The target is the chaperone protein Skp.

Target sequence: MRKWMLALAMTGALGTTAGAAQANEVAVLDWQQALLETSSAQQSMNQLKNQLGGQQQQVKALGEEVQKLQQRLQSDGDVMSDSERQGVMKQLRQKGGQFQQQRGQLEQKRAQQEQAFLKQARPKLDRAIEQVVKRHNVDVLVDRNSVIYAGDALDLTQEVTKTFNSLN

Starting minibinder sequence: MTVEEVFKKLDKLEKKLAKKIKETLSEKEEDKATINYFQLQYLLYVASELAFEAKVYLKDKKKSEEIEEKFKKIKKKSEKVLKKVS

Predicted starting complex, target first:
């Protein structure tokens, strides 16, 4: 900020306006979308689904049991004896509690593995960004989500994805 | 699966959740409150699985982010109610 104000104050004396004839290159990047579109991100998400597939099916089966108990209580509750209704309510609390616990464990494992991917991928994403920035002589790279408008020619998102995919 | 199918399913789930949240907050009978509590849990689970599958399978990653943001809003509202009534 203060360097810019001092430069403006001296612009007329030094021909820094000649430096202004050399345009600054501005670009935008949606780094999250660039990363999510990489082949590594797609492979990571497929591996996550496969690794947790058994646990996901267990949670699904519990959820369906809970739904059957709820539907039975809603449709048949008025014609059940008090003893039968209390038995079905006991089953709902037991299966519902198991469902809640196992659903939480699945969510936690998914979140942990997604964060591990982001942490592992960040250095390679930074290298891809650096190469693209250098190729285009970018002086300022702005987060696309912080920008009201940028033309498509300024958007380097797809090139960063392609560069990421090409790196070792 | 398509982006339009996912948004339609999430909109339907959001409406079901909003209705069930209202019923859960107004319910005074203990057994009915328990039923509503686990119905909220199930609806939230279905929405979370839909958002996860969209993240894995949709090729339009920008739309996948919009789906995830919609789910996060649904999750925040639902979990606030679940904590309040548990």
């Amino acid at each position: 900020m203060r360097k810019w104000m001092l430069a403006l104050a001296m612009t007329g004396a030094l021909g820094t306006t000649a430096g202004a004839a050399q345009a600054n290159e501005v670009a935008v990047l949606d780094w999250q979308q660039a990363l999510l579109e990489t082949s590594s991100a797609q492979q990571s998400m497929n591996q996550l689904k496969n690794q947790l597939g058994g646990q996901q099916q267990q949670v699904k089966a519990l959820g369906e049991e809970v739904q059957k108990l709820q539907q039975r209580l809603q449709s048949d509750g008025d014609v059940m004896s008090d003893s039968e209704r209390q038995g079905v309510m006991k089953q709902l609390r037991q299966k519902g509690g198991q469902f809640q616990q196992q659903r939480g464990q699945l969510e936690q494992k998914r979140a942990q593995q997604e964060q591990a991917f982001l942490k592992q991928a960040r250095p390679k994403l930074d290298r891809a960004i650096e190469q693209v920035v250098k190729r285009h002589n970018v002086d300022v790279l702005v987060d696309r989500n912080s920008v009201i408008y940028a033309g498509d020619a300024l958007d380097l998102t797809q090139e960063v994805t392609k560069t990421f995919n090409s790196l070792n | 699966m398509t982006v339009e199918e996912v948004f339609k399913k999430l909109d339907k789930l959001e409406k079901k959740l909003a209705k069930k949240i209202k019923e859960t907050l107004s319910e005074k009978e203990e057994d009915k409150a328990t039923i509503n509590y686990f119905q909220l849990q199930y609806l939230l689970y279905v929405a979370s699985e839909l958002a996860f599958e969209a993240k894995v399978y949709l090729k339009d990653k920008k739309k996948s982010e919009e789906i995830e943001e919609k789910f996060k809003k649904i999750k925040k509202k639902s979990e606030k109610v679940l904590k309040k009534v548990s």

Every structure here is predicted, and every binding outcome is inferred from those structures rather than measured.

## Variant 1: Y45H

Binder Tyr45, in helix 2, rests against Skp Val59, Lys60, Phe99 and Arg103 and hydrogen-bonds to the Lys60 backbone. With Y45H, the variant scores level with the starting design, which remains the running best. Histidine gives up Lys60 but keeps the other three partners, suggesting that a smaller ring suffices and the tyrosine hydroxyl is dispensable.

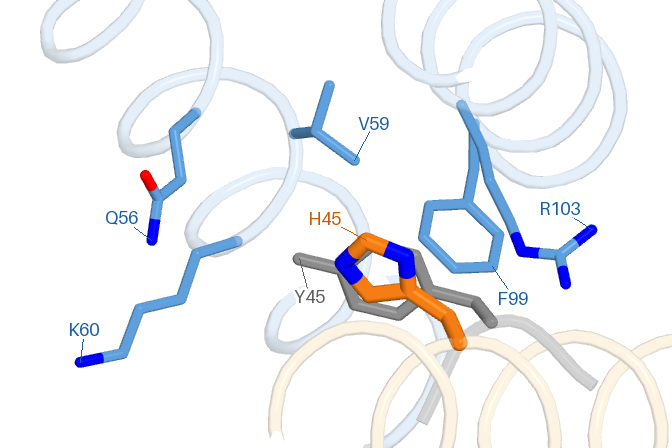
Y45H beside Skp Val59, Lys60, Phe99 and Arg103, with the old side chain gray, the new one orange and target residues blue. In every panel, a dashed line is a polar contact in that particular model; some don't hold up in repeat predictions, and the text doesn't count them.

## Variant 2: D31N+F52M+K55E

These edits span binder helix 2. Asp31 forms salt bridges with Skp Arg85 and Arg93, while Phe52 nestles among Skp Met45, Leu48, Lys49 and Arg110. Binder Lys55 touches Skp Met45 and pairs with Glu114.

The variant is predicted to bind worse than the running best. Asn31 loses both salt bridges, Met52 retains only Skp Arg110, and Glu55 finds no stable partner. Lost charge pairing and lost hydrophobic packing could both contribute.

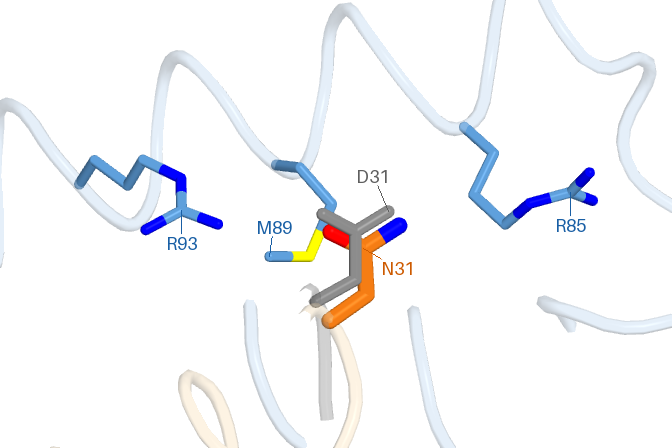
D31N with Skp Arg85, Met89 and Arg93.

## Variant 3: Y45F+E49Y+F52D

Binder Tyr45 lies by Skp Val59 and Phe99, Glu49 pairs with Skp Arg110, and Phe52 covers the patch around Skp Met45 and Leu48. With all three replaced, predicted affinity decreases sharply.

Phe45 keeps the tyrosine's packing, while Tyr49 trades the salt bridge for contact with Skp Gln56. Asp52 now pairs with Skp Arg110 but leaves the hydrophobic patch, probably a poor exchange, though its share of the loss is not isolated.

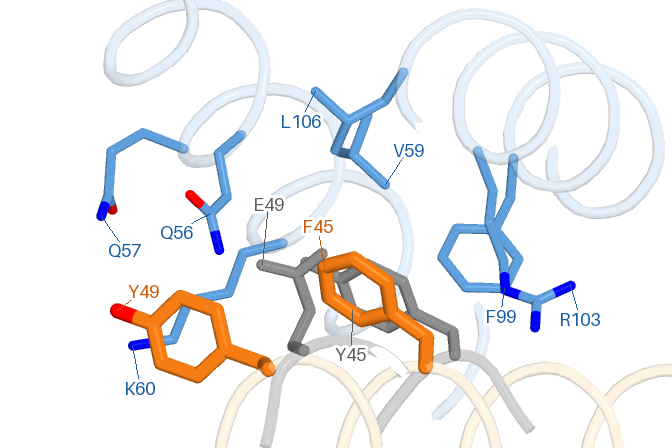
Y45F and E49Y near Skp Gln56, Val59, Lys60, Phe99 and Arg103.

## Variant 4: Y42F+L44M+K62Q

Binder Tyr42 sits against Skp Gly63, Gln67 and Phe99, and Leu44 only grazes Skp Arg103. Lys62, in binder helix 3, touches Skp Gln33. The combination scores below the running best. Phe42 and Met44 keep their predecessors' contacts, and Gln62 disengages from the target. So small a change in contacts does not clearly explain the decline.

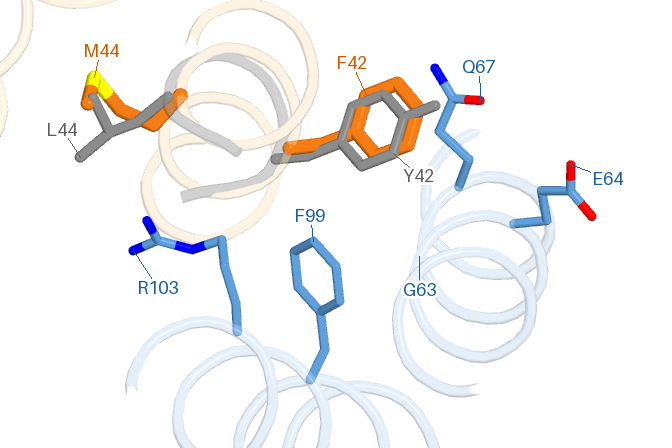
Y42F and L44M near Skp Gly63, Gln67, Phe99 and Arg103.

## Variant 5: D31E

Asp31, near the start of binder helix 2, pairs with Skp Arg85 and Arg93 and touches Met89. D31E lengthens this acid by one methylene group. Predicted affinity increases, and the variant becomes the running best.

Glu31 keeps Skp Arg85 and Met89 but no longer pairs with Arg93. Far away, binder Lys61 and the Val56 backbone gain hydrogen bonds to Skp Gln42. The longer side chain may let the binder settle differently while preserving a salt bridge.

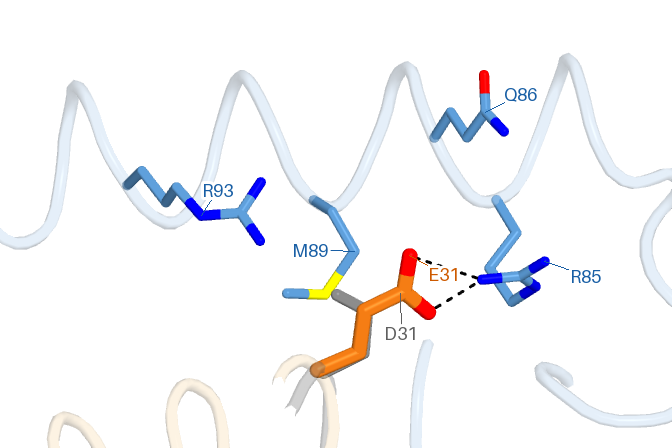
D31E with Skp Arg85, Gln86, Met89 and Arg93.

## Variant 6: E49N

Binder Glu49 forms a salt bridge with Skp Arg110, and E49N substitutes a shorter, neutral amide. In silico, the variant underperforms the running best, which now carries D31E. Asn49 still hydrogen-bonds to Skp Arg110, but the charge pairing is gone, as are both bonds to Skp Gln42. A new hydrogen bond from binder Ser48 to Skp Glu107 apparently cannot compensate, suggesting that this position prefers an acid.

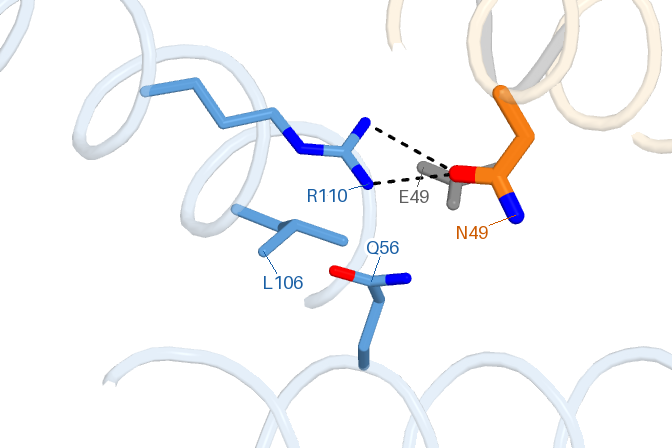
E49N with Skp Gln56, Leu106 and Arg110.

## Variant 7: E65K

Glu65, in binder helix 3, touches Skp Gln32 and Leu36, hydrogen-bonds to the Gln33 backbone and lies near the like-charged Asp30. Reversing its charge leaves predicted affinity essentially unchanged, and the edit is not kept. Lys65 forms a salt bridge with Skp Asp30 but surrenders the glutamate's other contacts, so gain and loss may cancel.

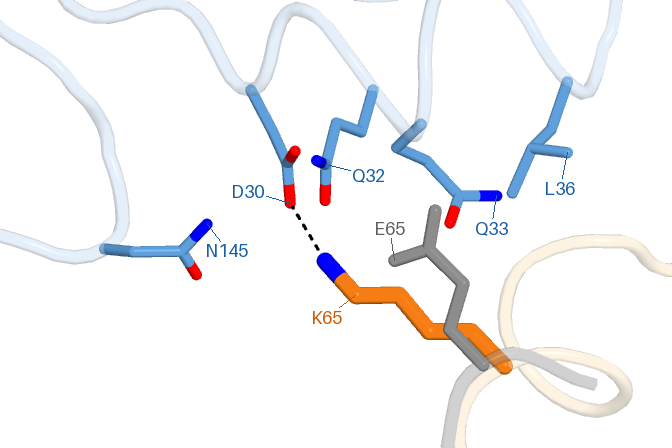
E65K near Skp Asp30, Gln32, Gln33 and Leu36.

## Variant 8: E31D+F52L+K75D

Binder Glu31 pairs with Skp Arg85, Phe52 covers Skp Met45 and Leu48, and Lys75 in helix 3 pairs with Skp Glu107. The variant scores far below the running best.

Asp31 regains Skp Arg93, Leu52 reaches only Skp Arg110, and Asp75 has no lasting contact. Undoing D31E probably accounts for some of the drop, with the other edits adding to it. Although hydrophobic, leucine does not reproduce the reach of the phenyl ring.

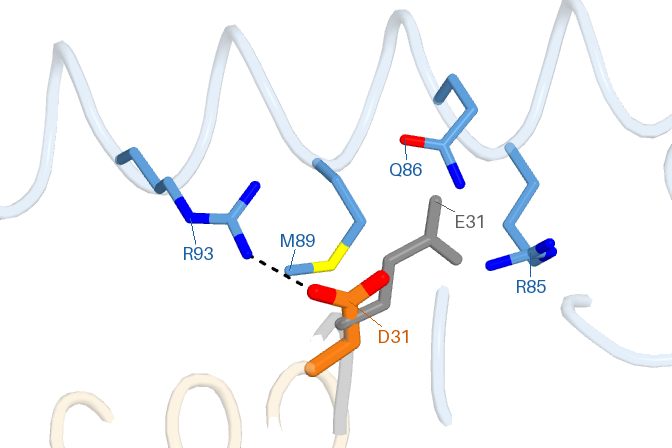
E31D with Skp Arg85, Gln86, Met89 and Arg93.

## Variant 9: E30Q+Y45D+K61Y

Binder Glu30 pairs with Skp Arg93, and Tyr45 lies against Skp Val59, Lys60, Phe99 and Arg103. Lys61, in binder helix 3, touches Skp Leu36 and Glu37 and hydrogen-bonds to Gln42. The variant is predicted to bind much worse.

Gln30 loses its salt bridge, Asp45 keeps only Skp Phe99 and Arg103, and Tyr61 moves to Skp Gln32 and Gln33. Hydrogen bonds to Skp Gln70 and Gln74 also vanish, suggesting a broader shift that cannot be assigned to one edit.

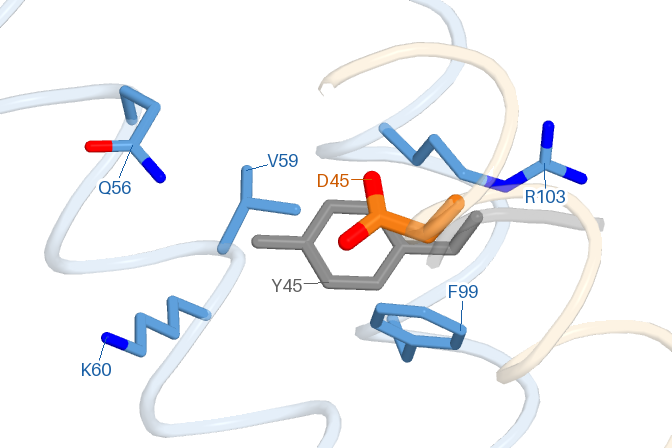
Y45D near Skp Val59, Lys60, Phe99 and Arg103.

## Variant 10: Q41N

Gln41, midway along binder helix 2, touches Skp Gln100 and hydrogen-bonds to Arg103. Q41N scores about the same as the running best and is not carried forward. Asparagine makes both contacts, so the extra length of glutamine seems unnecessary.

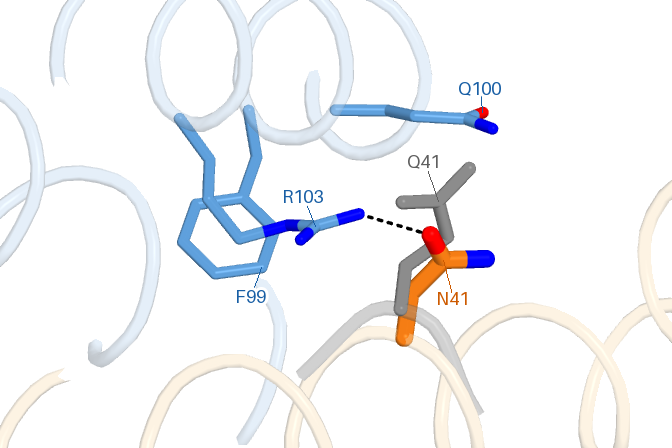
Q41N with Skp Phe99, Gln100 and Arg103.

## Variant 11: K62A

Binder Lys62 leans on Skp Gln33, and K62A trims it to a methyl group. Predicted affinity holds steady, and the running best stays. Ala62 only brushes Skp Gln33 and Glu37, so the lysine appears to add little. By inference, the decline in variant 4 may owe more to Y42F or L44M than to losing this lysine.

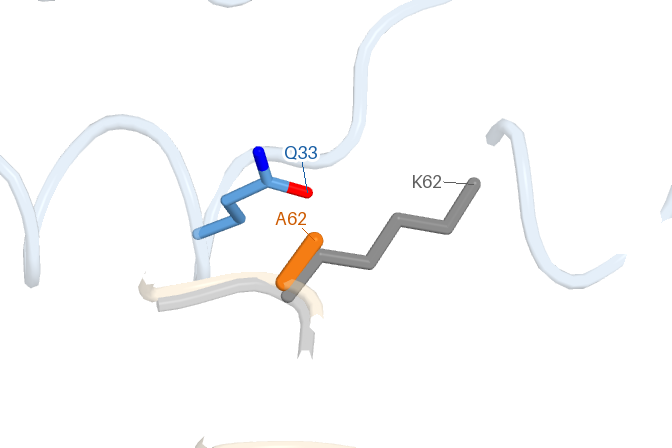
K62A beside Skp Gln33.

## Variant 12: F52D+K62S+K75N

Binder Phe52 contacts Skp Met45, Leu48, Lys49 and Arg110. In helix 3, Lys62 touches Skp Gln33 and Lys75 pairs with Skp Glu107. The variant underperforms by a wide margin in silico.

Asp52 holds only a salt bridge to Skp Arg110, and neither Ser62 nor Asn75 engages the target steadily. Binder Lys55 and Tyr57 also lose their packing against Skp Met45 and Lys49. Since Lys62 appears dispensable, F52D and K75N are the likelier causes.

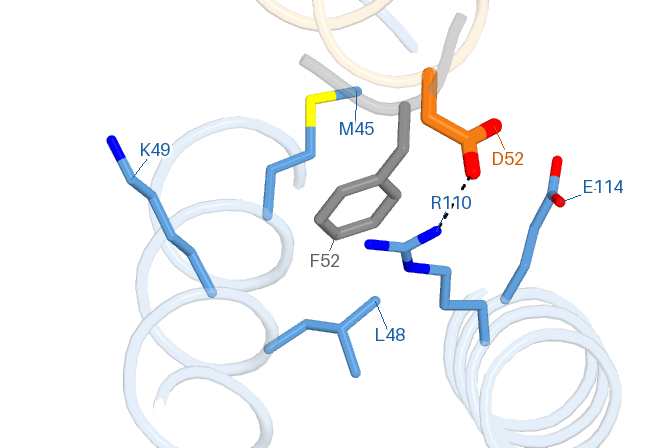
F52D with Skp Met45, Leu48, Lys49, Arg110 and Glu114.

## Variant 13: Y42I+K55L+K61F

Binder Tyr42 touches Skp Gly63 and Gln67, Lys55 pairs with Skp Glu114 beside Met45, and Lys61 meets Skp Leu36, Glu37 and Gln42. Predicted affinity decreases with these three replacements.

Ile42 contacts Skp Val66, Gln67 and Phe99, and Leu55 keeps Skp Met45 without the salt bridge. Phe61 moves to Skp Gln32 and Gln33, and the distant bonds to Skp Gln70 and Gln74 disappear. The same pattern in variant 9 suggests that a ring at binder position 61 shifts the pose, although neither variant isolates it.

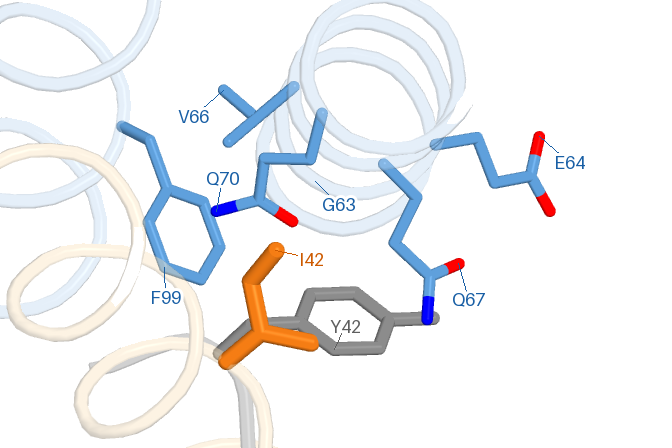
Y42I near Skp Gly63, Val66, Gln67 and Phe99.

## Variant 14: Q41A+Y45H+E65L

Binder Gln41 hydrogen-bonds to Skp Arg103, Tyr45 lies by Skp Val59 and Phe99, and Glu65 touches Skp Leu36 close to the acidic Asp30. The variant scores above the running best and replaces it, so all three edits join D31E.

Ala41 retains only Skp Gln100, His45 keeps Skp Val59, Phe99 and Arg103, and Leu65 fits against Skp Gln32, Gln33 and Leu36. Leucine removes a likely repulsion while preserving the packing that Lys65 loses. That is a plausible source of the gain, given that Y45H alone is neutral in variant 1, but the credit belongs to the set.

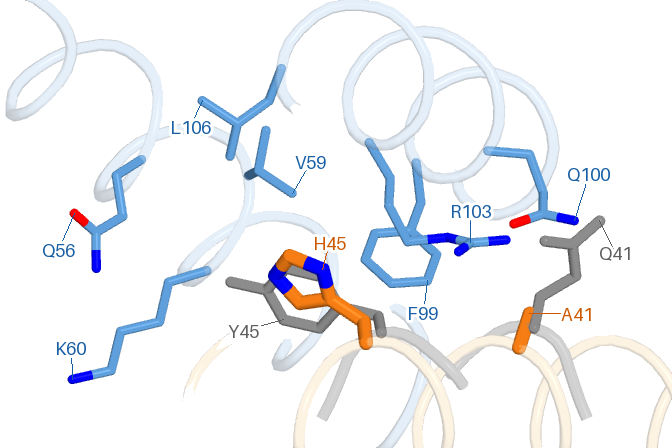
Y45H and Q41A near Skp Val59, Phe99, Gln100 and Arg103.

## Variant 15: N36E+F52D+K75N

Asn36, in binder helix 2, has no stable target partner. Phe52 contacts Skp Met45, Leu48 and Arg110, and Lys75 pairs with Skp Glu107. The variant is predicted to bind far worse than the new running best.

Glu36 gains a hydrogen bond to Skp Gln74, but Asn75 loses its salt bridge. Asp52 pairs with Skp Arg110 while leaving the hydrophobic patch and sitting near the like-charged Glu114. The drop echoes variant 12, pointing to their shared F52D+K75N.

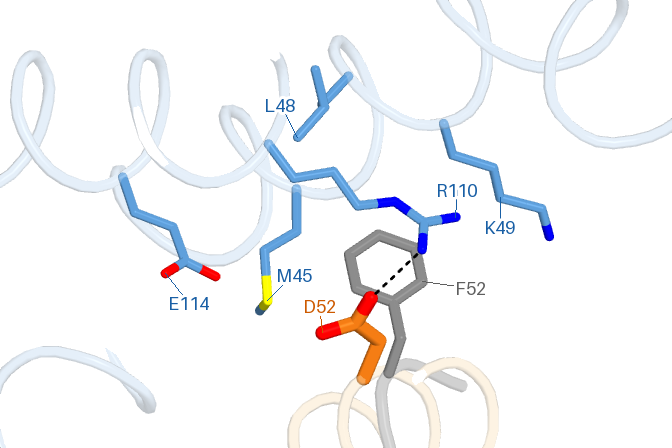
F52D among Skp Met45, Leu48, Arg110 and Glu114.

## Variant 16: Y37S+A41L+F52W

Binder Tyr37 and Ala41 both touch Skp Gln100, the tyrosine also through a hydrogen bond, and Phe52 covers Skp Met45, Leu48 and Arg110. The variant performs on a par with the running best in silico and is not adopted.

Ser37 loses contact, Leu41 adds Skp Phe99 and Arg103, and Trp52 preserves all three of the phenylalanine's partners. A larger aromatic therefore seems acceptable at position 52, though gains and losses among the edits may offset one another.

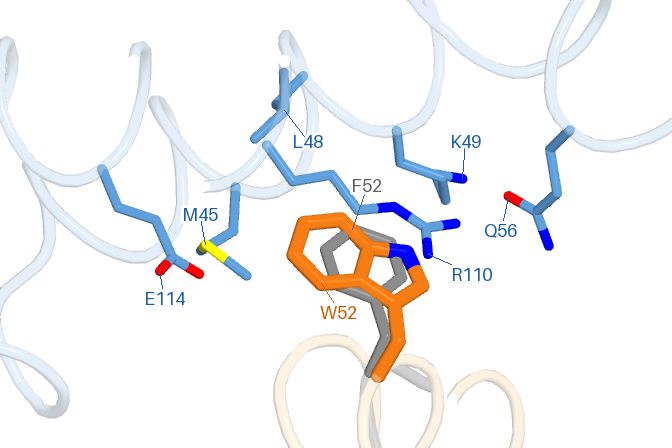
F52W with Skp Met45, Leu48, Lys49 and Arg110.

## Variant 17: H45D

Binder His45 rests against Skp Val59, Phe99 and Arg103. With H45D, predicted affinity is about the same, and the running best is retained. Asp45 loses Skp Val59 but stays against Phe99 and Arg103, whose positive charge may offset the reduced packing. This tolerance suggests that Y45D alone does not explain variant 9, although the surrounding sequence differs.

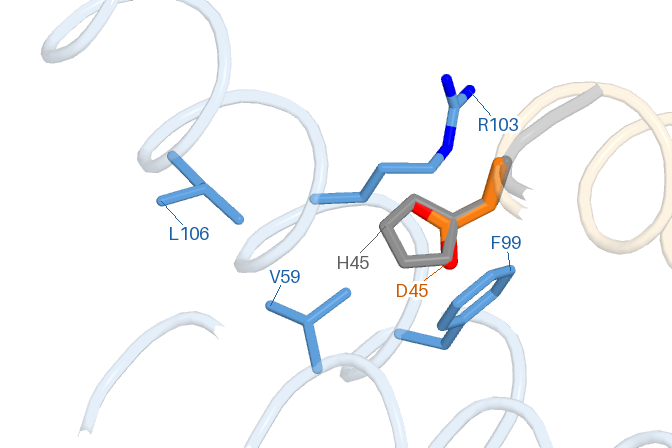
H45D near Skp Val59, Phe99, Arg103 and Leu106.

## The final design and what the predictions favor

The best design overall is variant 14, which carries D31E+Q41A+Y45H+E65L. It is predicted to bind better than the starting design, and its interface is modelled with confidence.

Final sequence: MTVEEVFKKLDKLEKKLAKKIKETLSEKEEEKATINYFQLAYLLHVASELAFEAKVYLKDKKKSLEIEEKFKKIKKKSEKVLKKVS

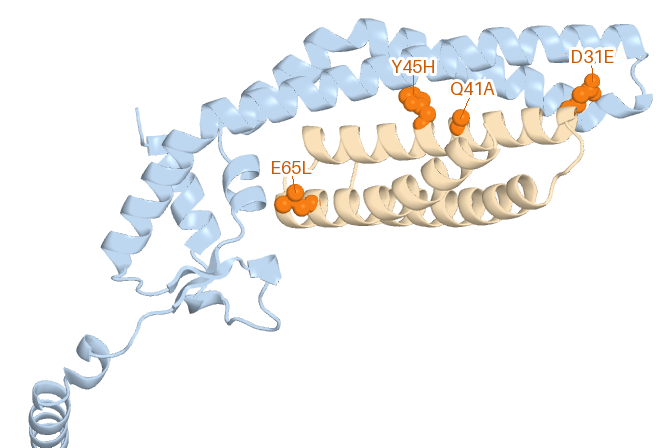
The final complex, with Skp pale blue, the binder pale orange and the side chains that differ from the start as orange spheres.

The predictions favor a long binder helix laid along Skp's helices, combining hydrophobic packing with salt bridges. Binder position 52 appears to need a large aromatic, phenylalanine or possibly tryptophan, over Skp Met45 and Leu48. Every variant with methionine, leucine or aspartate there scores lower, though always alongside other edits. Binder Ile35 and Phe38 supply further packing around Skp Leu73, Met89 and Leu92, but remain untested.

Single edits support glutamate at binder position 31, facing Skp Arg85, and at position 49, facing Skp Arg110. Combined edits give weaker grounds for keeping binder Glu30, Lys55 and Lys75, which pair with Skp Arg93, Glu114 and Glu107 respectively, and for keeping binder Tyr42. Leucine at binder position 65 suits the surface around Skp Leu36 as part of the best combination. Binder positions 41, 45 and 62 tolerate smaller side chains.

The predictions argue against aromatics at binder position 61, against removing the charges that pair with Skp, and above all against trading the aromatic packing at position 52 for a salt bridge.